# A nanobody against an S24 family peptidase from Litorimonas

A leucine next to the N terminus is the landmark of this site on the Litorimonas S24 family peptidase. The starting nanobody surrounded it with framework and CDR3 side chains, while CDR3 paired with the backbone of its strand.

Target sequence: MLSAIKVEGDSMSPTLCNGDYIVIIKPRSIRAGLIFVINHPRLGCIVKRLETIGESELWFKGDNPISTSSLKIGPVQQEMLRGRAILAITPKGIKRL

Starting nanobody: EVQLQASGGGFVQPGGSLRLSCAASGYTSNLLLVGWFRQAPGKEREFVSAIMASGDGRTYYADSVKGRFTISRDNSKNTVYLQMNSLRAEDTATYYCAPIILDGANYPDDDDYYWGQGTQVTVSS

Predicted complex (target, then binder):
Amino acid sequence: MLSAIKVEGDSMSPTLCNGDYIVIIKPRSIRAGLIFVINHPRLGCIVKRLETIGESELWFKGDNPISTSSLKIGPVQQEMLRGRAILAITPKGIKRL
Amino acid sequence: EVQLQASGGGFVQPGGSLRLSCAASGYTSNLLLVGWFRQAPGKEREFVSAIMASGDGRTYYADSVKGRFTISRDNSKNTVYLQMNSLRAEDTATYYCAPIILDGANYPDDDDYYWGQGTQVTVSS
């Protein structure tokens, strides 16, 4: 079976909008540009794009230019990754991420 | 838990038609969609079509199959169908149906996911 979660908020707009669903898989591939669901200790369950891979940490951003910056999200450890988003289910259809 | 089994594949000439079936058994409370996926040898598995498991039965199609494939649901038989028309050689693949579950606990890899055996569709002259 495949798992999906509901997108809440606008931090990934226009890529993902509030109320979209995303299909996620185990986060085996870690590459800049991929979209992940993160279990963040302060921010909770968030969806962000991997911007930069550091030596021991990952730096994420929202696609919305006015959203939370990578500095406010802070460093993310690989163990915090809940899943990699591969499809978006939207009112306009399903798109590959 | 829900189990989905794809069937109805076969050998067909270009321009021909096939109807695939996806029979459901078992139980889940959070089934969002039933999706069709396919994998040709040497290629990654790709999305083909999906239908909402409940509600108005909204349908979704990959661009490569729009206008040729039609997904439908028969609730009395607990079965989803994929009607494939105007088949082309590039539609040759193993076809899988899979449940898409609205829940965040466990997320299998594509390779480790419970795809079952699938059903082979071969389009050749």
């Amino acid at each position: 079976m495949l798992s999906a979660i509901k997108v809440e908020g606008d931090s990934m707009s226009p890529t993902l909008c509030n109320g979209d669903y995303i299909v996620i898989i185990k986060p085996r591939s870690i590459r800049a540009g991929l979209i992940f669901v993160i279990n963040h200790p302060r921010l909770g369950c968030i969806v962000k794009r991997l911007e930069t891979i550091g030596e021991s940490e990952l730096w994420f951003k929202g696609d919305n230019p006015i959203s939370t910056s990578s500095l406010k999200i802070g460093p993310v450890q690989q163990e915090m990754l809940r899943g990699r988003a591969i499809l978006a289910i939207t009112p306009k259809g399903i798109k590959r991420l | 838990e829900v189990q989905l089994q794809a069937s109805g594949g076969g050998f067909v000439q270009p321009g021909g038609s096939l109807r695939l079936s996806c029979a459901a058994s078992g139980y889940t409370s959070n089934l969002l969609l039933v999706g069709w996926f396919r994998q040709a040898p040497g290629k990654e598995r790709e999305f083909v079509s999906a239908i909402m498991a409940s509600g108005d039965g909204r349908t979704y199609y990959a661009d490569s199959v729009k206008g040729r494939f039609t997904i439908s649901r028969d609730n009395s038989k607990n079965t989803v169908y994929l009607q494939m028309n105007s088949l082309r050689a590039e539609d040759t693949a193993t076809y899988y149906c899979a449940p898409i579950i609205l829940d965040g606990a466990n997320y299998p890899d594509d390779d480790d996911y419970y795809w079952g055996q699938g059903t082979q569709v071969t389009v050749s002259s």

The structures and binding effects below, however plausible, are predictions rather than measurements. Numbering runs sequentially along each chain, without an antibody scheme. Every mutation was made in the binder, on the best design so far, called the reference.

## 1. Leu33 to Met, Asp103 to Ile, Asp109 to Pro

This mutant was predicted to bind more avidly than the starting design and became the reference. In CDR1, Met33 kept leucine's contact with target Ile89. In CDR3, Ile103 retained the backbone pairing with target Ala4 and added packing against Ser3 and Ile5. Pro109 traded a salt bridge to target Arg28 for contact with Ile24 and Ile25. Better nonpolar coverage may explain the gain, although the pose also shifted.

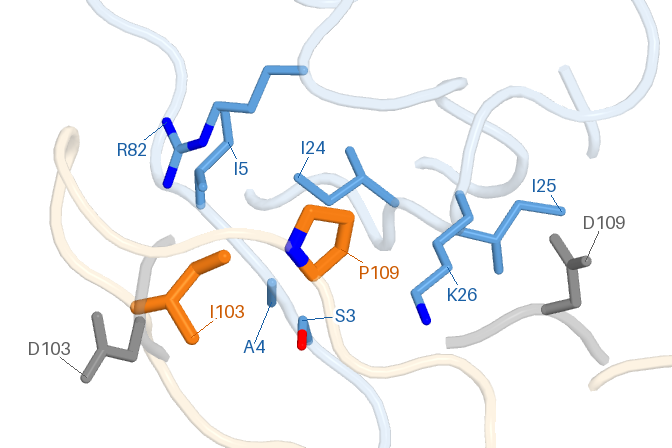
Asp103 to Ile and Asp109 to Pro near target Ile5 and Ile24, with old side chains gray, new ones orange and target residues blue. These views use one predicted model apiece and draw its polar contacts as dashes; the discussion ignores those that don't recur across predictions.

## 2. Ser54 to Asn, Ile101 to Leu

Following these mutations, predicted binding was essentially unaltered, and the reference stood. CDR2 position 54 made no lasting target contact either way. In CDR3, Leu101 reproduced isoleucine's packing on target Met1 and its backbone bonds to Leu2 and Ala4, as suits a conservative exchange.

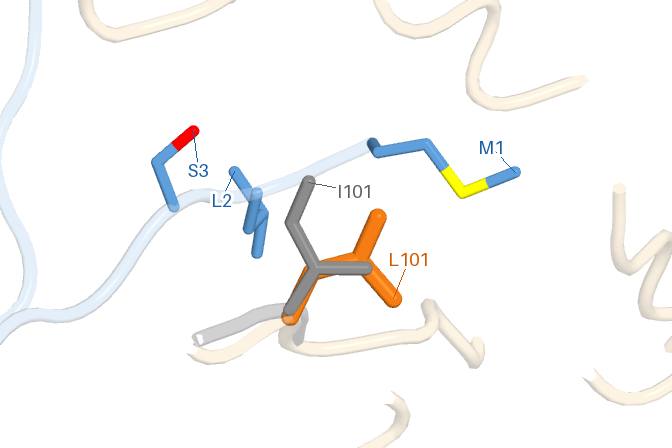
Ile101 to Leu beside target Met1, Leu2 and Ser3.

## 3. Ile100 to Glu, Ile103 to Lys

This CDR3 pair produced far weaker predicted binding and was dropped. Ile100 had rested against target Leu2, and Ile103 against Ser3 and Ile5. The variant could not be placed reliably, so its contacts are unknown, but burying charge on that largely nonpolar strand was probably costly.

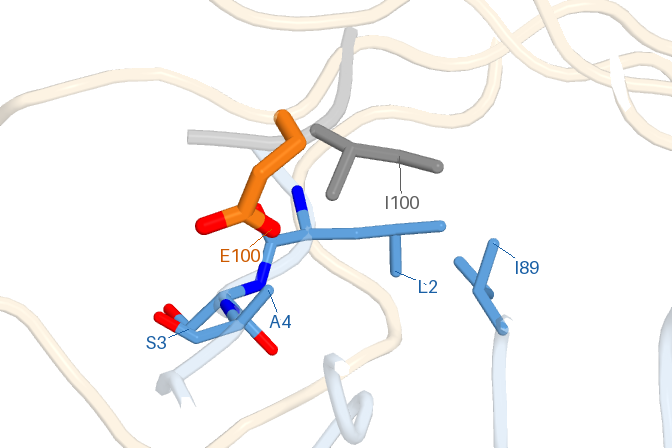
Ile100 to Glu near target Leu2 and Ile89, with the variant laid onto the earlier pose.

## 4. Asp111 to Phe, Tyr113 to Asp

This CDR3 variant gained predicted affinity and became the reference. Phe111 gave up a salt bridge to target Arg28 and lay against Ser3, Ile24 and Lys26. Asp113 took over that bridge, whereas tyrosine had touched target Met1. The pair apparently added nonpolar packing while keeping the charge pairing. Binder Tyr114 also gained a backbone bond to target Met1.

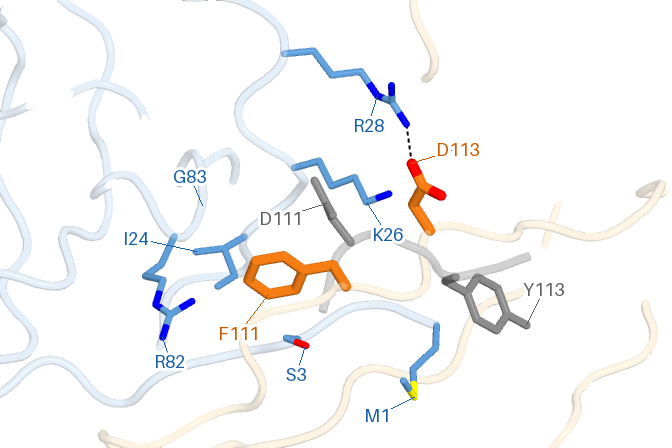
Asp111 to Phe and Tyr113 to Asp near target Ile24, Lys26 and Arg28, with the old binder laid onto the new pose.

## 5. Ile103 to Val, Ala105 to Gly

For these CDR3 mutations, computed binding was steady, and neither was kept. Valine preserved isoleucine's contacts with target Ser3, Ala4 and Ile5, suggesting that the smaller branched side chain sufficed. Position 105 only grazed target Cys45 in either form.

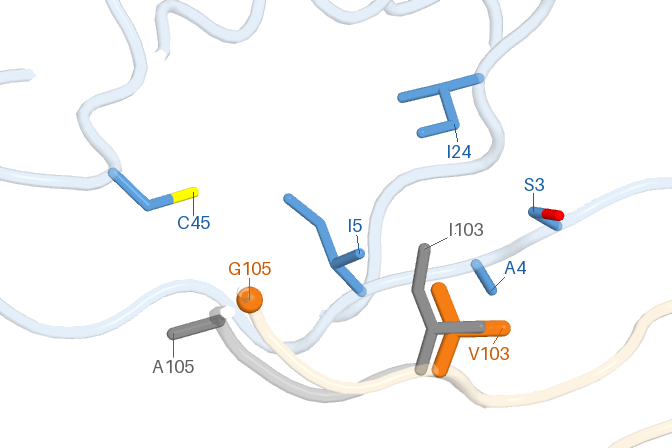
Ile103 to Val and Ala105 to Gly near target Ile5 and Cys45.

## 6. Ala105 to Val, Tyr107 to Thr

With these CDR3 mutations, the binder was expected to grip about as tightly as the reference, which remained. Val105 made fuller contact with target Cys45, while Thr107 lost tyrosine's packing on Arg82. Both hydrogen-bonded to that arginine through their backbones. Gains and losses may have cancelled.

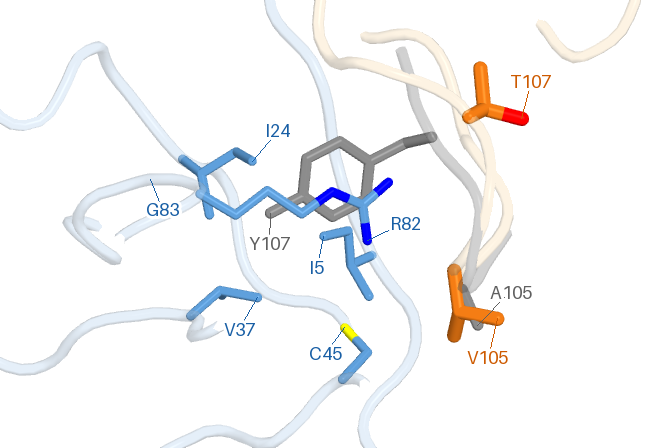
Ala105 to Val and Tyr107 to Thr near target Cys45 and Arg82.

## 7. Ile101 to Leu, Gly104 to Ser

This CDR3 mutant was predicted to bind more avidly and became the reference. Leu101 again matched isoleucine's contacts, and Ser104 brushed target Ile5 where glycine had made no stable contact. Binder Ala105 now packed on target Ile5, binder Pro108 met target Arg82, and binder Asp112 formed a salt bridge with target Lys26. Replacing flexible glycine may have settled the loop, though that mutation was never tested alone.

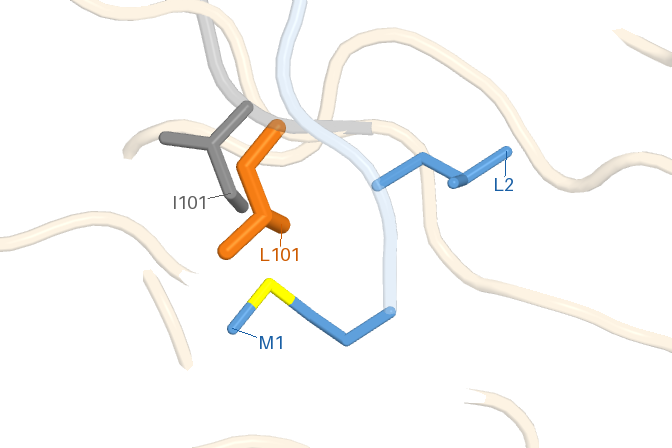
Ile101 to Leu beside target Met1 and Leu2.

## 8. Arg58 to Glu, Tyr114 to Met

Following these mutations, predicted binding was sharply reduced, and both were discarded. Arg58 in CDR2 had packed on target Pro91 and hydrogen-bonded to its backbone. Glutamate, which cannot donate that bond, hardly reached it. In CDR3, Met114 lost tyrosine's backbone bond and most of its packing with target Met1. Either loss could have mattered.

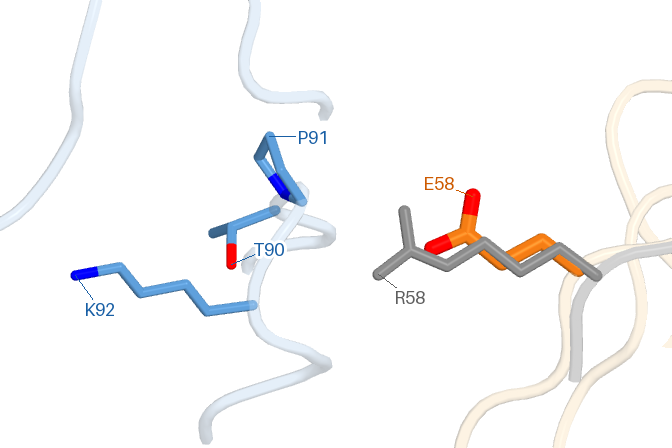
Arg58 to Glu near target Thr90, Pro91 and Lys92.

## 9. Leu32 to Thr, Arg58 to Phe, Ile100 to Asp

These mutations produced far weaker modelled binding and were not retained. The binder adopted a different pose. Thr32 in CDR1 left target Tyr21 for Arg96, and Phe58 in CDR2 left Pro91 for the N-terminal strand. Asp100 in CDR3 abandoned target Leu2 and Val23 and formed a salt bridge with Arg96. The new contacts apparently could not replace the original fit.

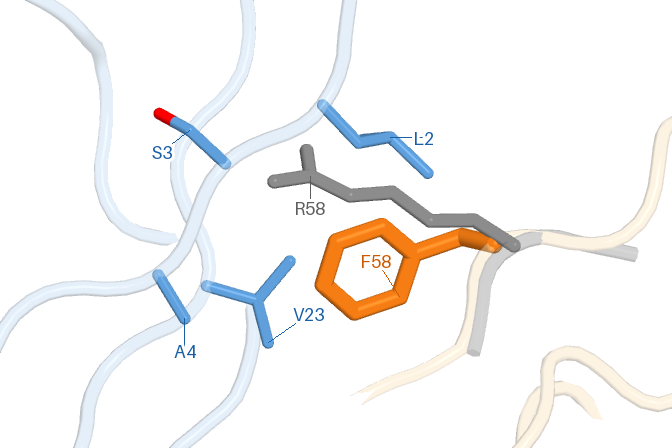
Arg58 to Phe near target Leu2 and Val23, with the old binder laid onto the new pose.

## 10. Leu102 to Trp, Tyr114 to Gly

This CDR3 variant lost much of its predicted affinity and was set aside. Leu102 had spanned target Ile5 and Tyr21, but tryptophan reached only Tyr21, perhaps fitting the space poorly. Gly114 lost the backbone bond to target Met1 and scarcely touched it.

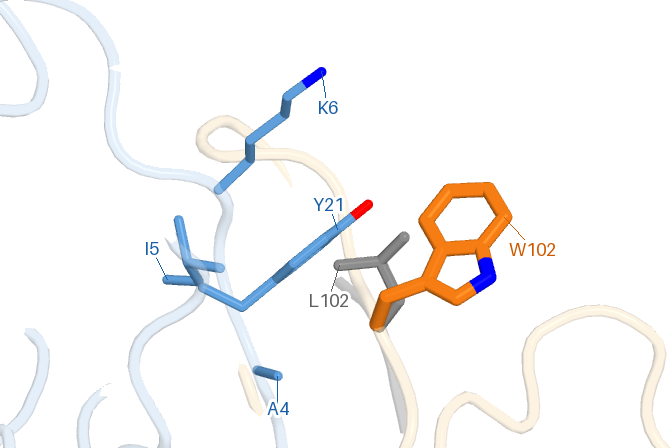
Leu102 to Trp near target Ile5 and Tyr21.

## 11. Arg58 to Phe, Asp113 to Tyr

For this pair, computed binding was much lower, leaving the reference unchanged. Phe58 in CDR2 still touched target Pro91 but could not hydrogen-bond to it. In CDR3, Asp113 had engaged target Ile25, the Lys26 backbone and Arg28, whereas tyrosine met Met1 instead. Packing seemed a poor substitute for these polar links.

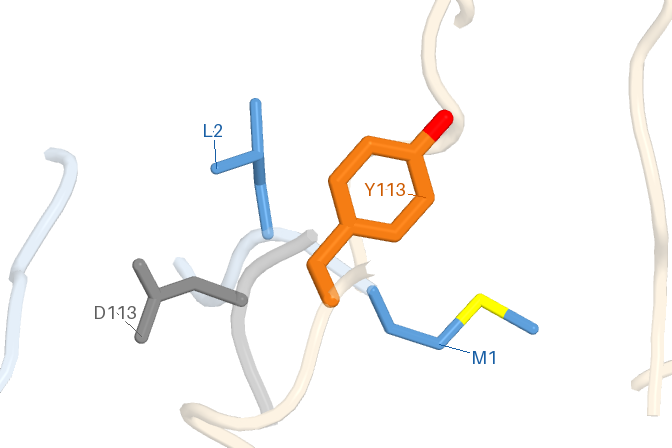
Asp113 to Tyr near target Met1 and Leu2, with the old binder laid onto the new pose.

## 12. Leu32 to Phe, Asp112 to Ser, Asp113 to His

Once these mutations were made, the binder was expected to grip more loosely, and they were dropped. Phe32 in CDR1 kept target Tyr21 and added Ala4. In CDR3, Ser112 lost the salt bridge to target Lys26, and His113 left Arg28 for Met1. Removing both acids from this basic patch probably outweighed the added packing.

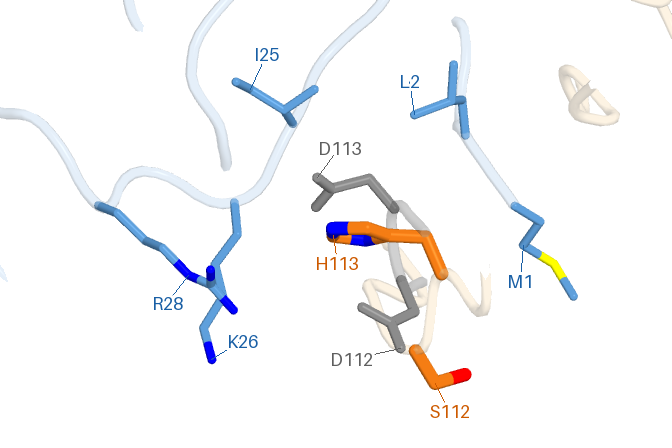
Asp112 to Ser and Asp113 to His near target Met1, Lys26 and Arg28.

## 13. Ile103 to Arg, Ala105 to Thr, Tyr114 to Arg

This CDR3 mutant was predicted to bind much as the reference did and was not adopted. Arg103 lost target Ile5 but hydrogen-bonded to Ser3 and stayed paired with Ala4. Thr105 added target Cys45 to its Ile5 contact, and Arg114 kept the backbone bond to Met1 without tyrosine's packing. Tolerance of a positive charge at 103 makes Glu100 the likelier cause of the loss in variant 3.

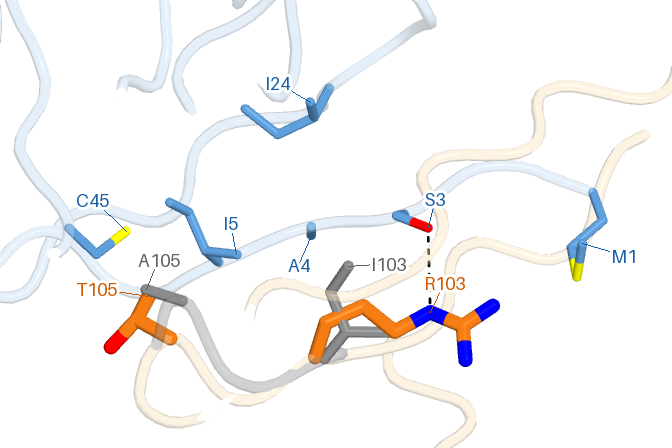
Ile103 to Arg and Ala105 to Thr near target Ser3, Ile5 and Cys45.

## 14. Leu102 to Phe, Tyr114 to His

Following these CDR3 mutations, predicted binding was greatly reduced, and neither was kept. Like tryptophan, Phe102 held target Tyr21 but lost Ile5. His114 kept only the backbone bond to target Met1, as the tolerated arginine had, which points tentatively to position 102.

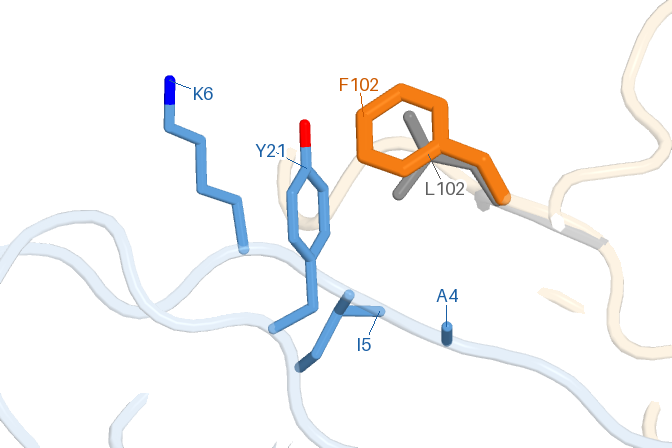
Leu102 to Phe near target Ile5 and Tyr21.

## 15. Asn106 to Tyr, Phe111 to Tyr, Asp112 to Tyr

These CDR3 tyrosines produced weaker predicted binding and were discarded. Position 106 remained marginal. Tyr111 moved from target Ser3, Ile24 and Ile25 to Lys26 and Arg82, while Tyr112 exchanged the Lys26 salt bridge for contacts along the N-terminal strand. The rearrangement probably sacrificed a better match of nonpolar and charged surfaces.

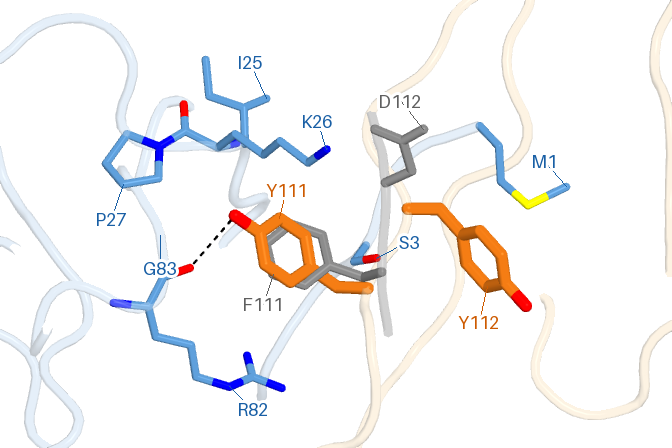
Phe111 to Tyr and Asp112 to Tyr near target Ser3, Lys26 and Arg82.

## 16. Ile100 to Val, Asp113 to Ile

This CDR3 variant suffered a large loss of predicted affinity and was dropped. The shorter Val100 kept target Leu2 but no longer reached Val23. Ile113 turned to target Met1 and Leu2, forfeiting the Arg28 salt bridge, as had the other replacements of this aspartate.

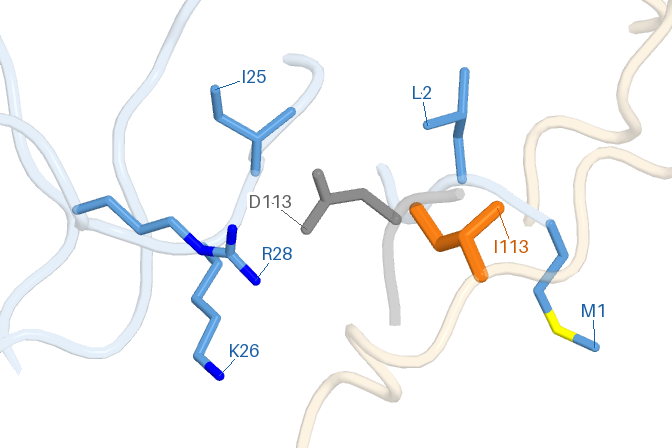
Asp113 to Ile near target Met1, Leu2 and Arg28.

## 17. Leu102 to Lys, Tyr114 to Ile

For these CDR3 mutations, computed binding was lower, and the reference stood. Lys102 touched target Tyr21 but not Ile5, while Ile114 kept only its backbone bond to Met1. Lysine's loss of Ile5 suggests that leucine's nonpolar shape mattered, beyond simply being smaller than a ring.

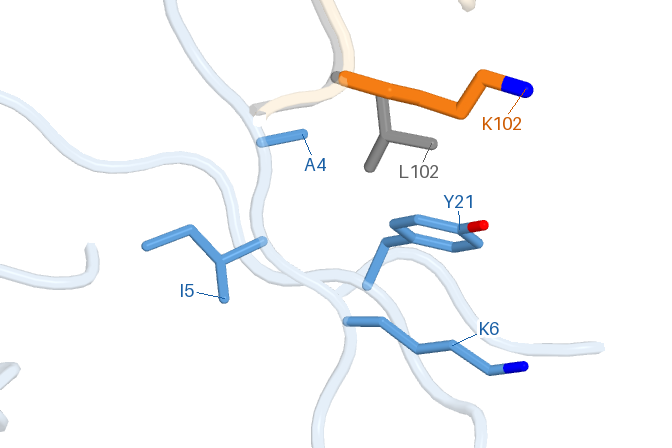
Leu102 to Lys near target Ile5 and Tyr21.

## What the target favors

Variant 7 was the best design, with a confidently modelled interface and far stronger predicted binding than the start. It carried Met33, Leu101, Ile103, Ser104, Pro109, Phe111 and Asp113.

Final nanobody: EVQLQASGGGFVQPGGSLRLSCAASGYTSNLLMVGWFRQAPGKEREFVSAIMASGDGRTYYADSVKGRFTISRDNSKNTVYLQMNSLRAEDTATYYCAPILLISANYPPDFDDYWGQGTQVTVSS

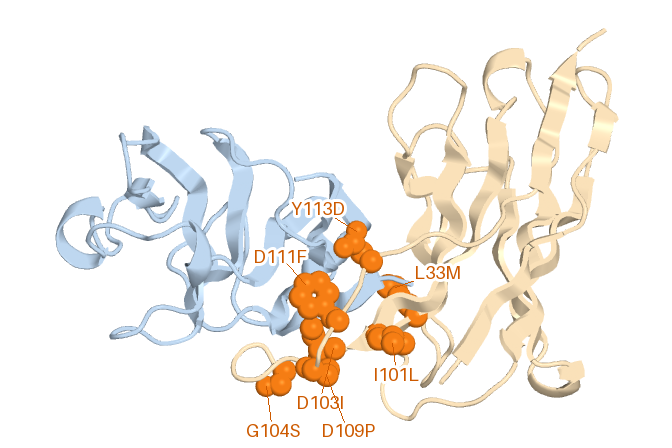
The final complex, with the target pale blue, the binder pale orange and side chains changed from the start as orange spheres.

Because mutations were always combined, individual preferences remain inferences. The predictions favor a CDR3 whose positions 99, 101 and 103 pair with the backbone of target Leu2 and Ala4. Around that strand they favor nonpolar side chains: binder Ile100 on target Leu2 and Val23, Leu102 across Ile5 and Tyr21, and Phe111 on Ile24 and Ile25. Binder Met33, Phe37, Phe47 and Tyr60 covered the hydrophobic surface around target Leu87, Ile89 and Ile94.

At the edges, the predictions favor acids at binder positions 112 and 113, facing target Lys26 and Arg28, and arginine at 58 for the Pro91 backbone. Binder positions 101, 103 and 105 allowed some variety, and 114 accepted arginine. The predictions argue against acids at 100, aromatics or lysine at 102, and giving up Arg58 or Asp113.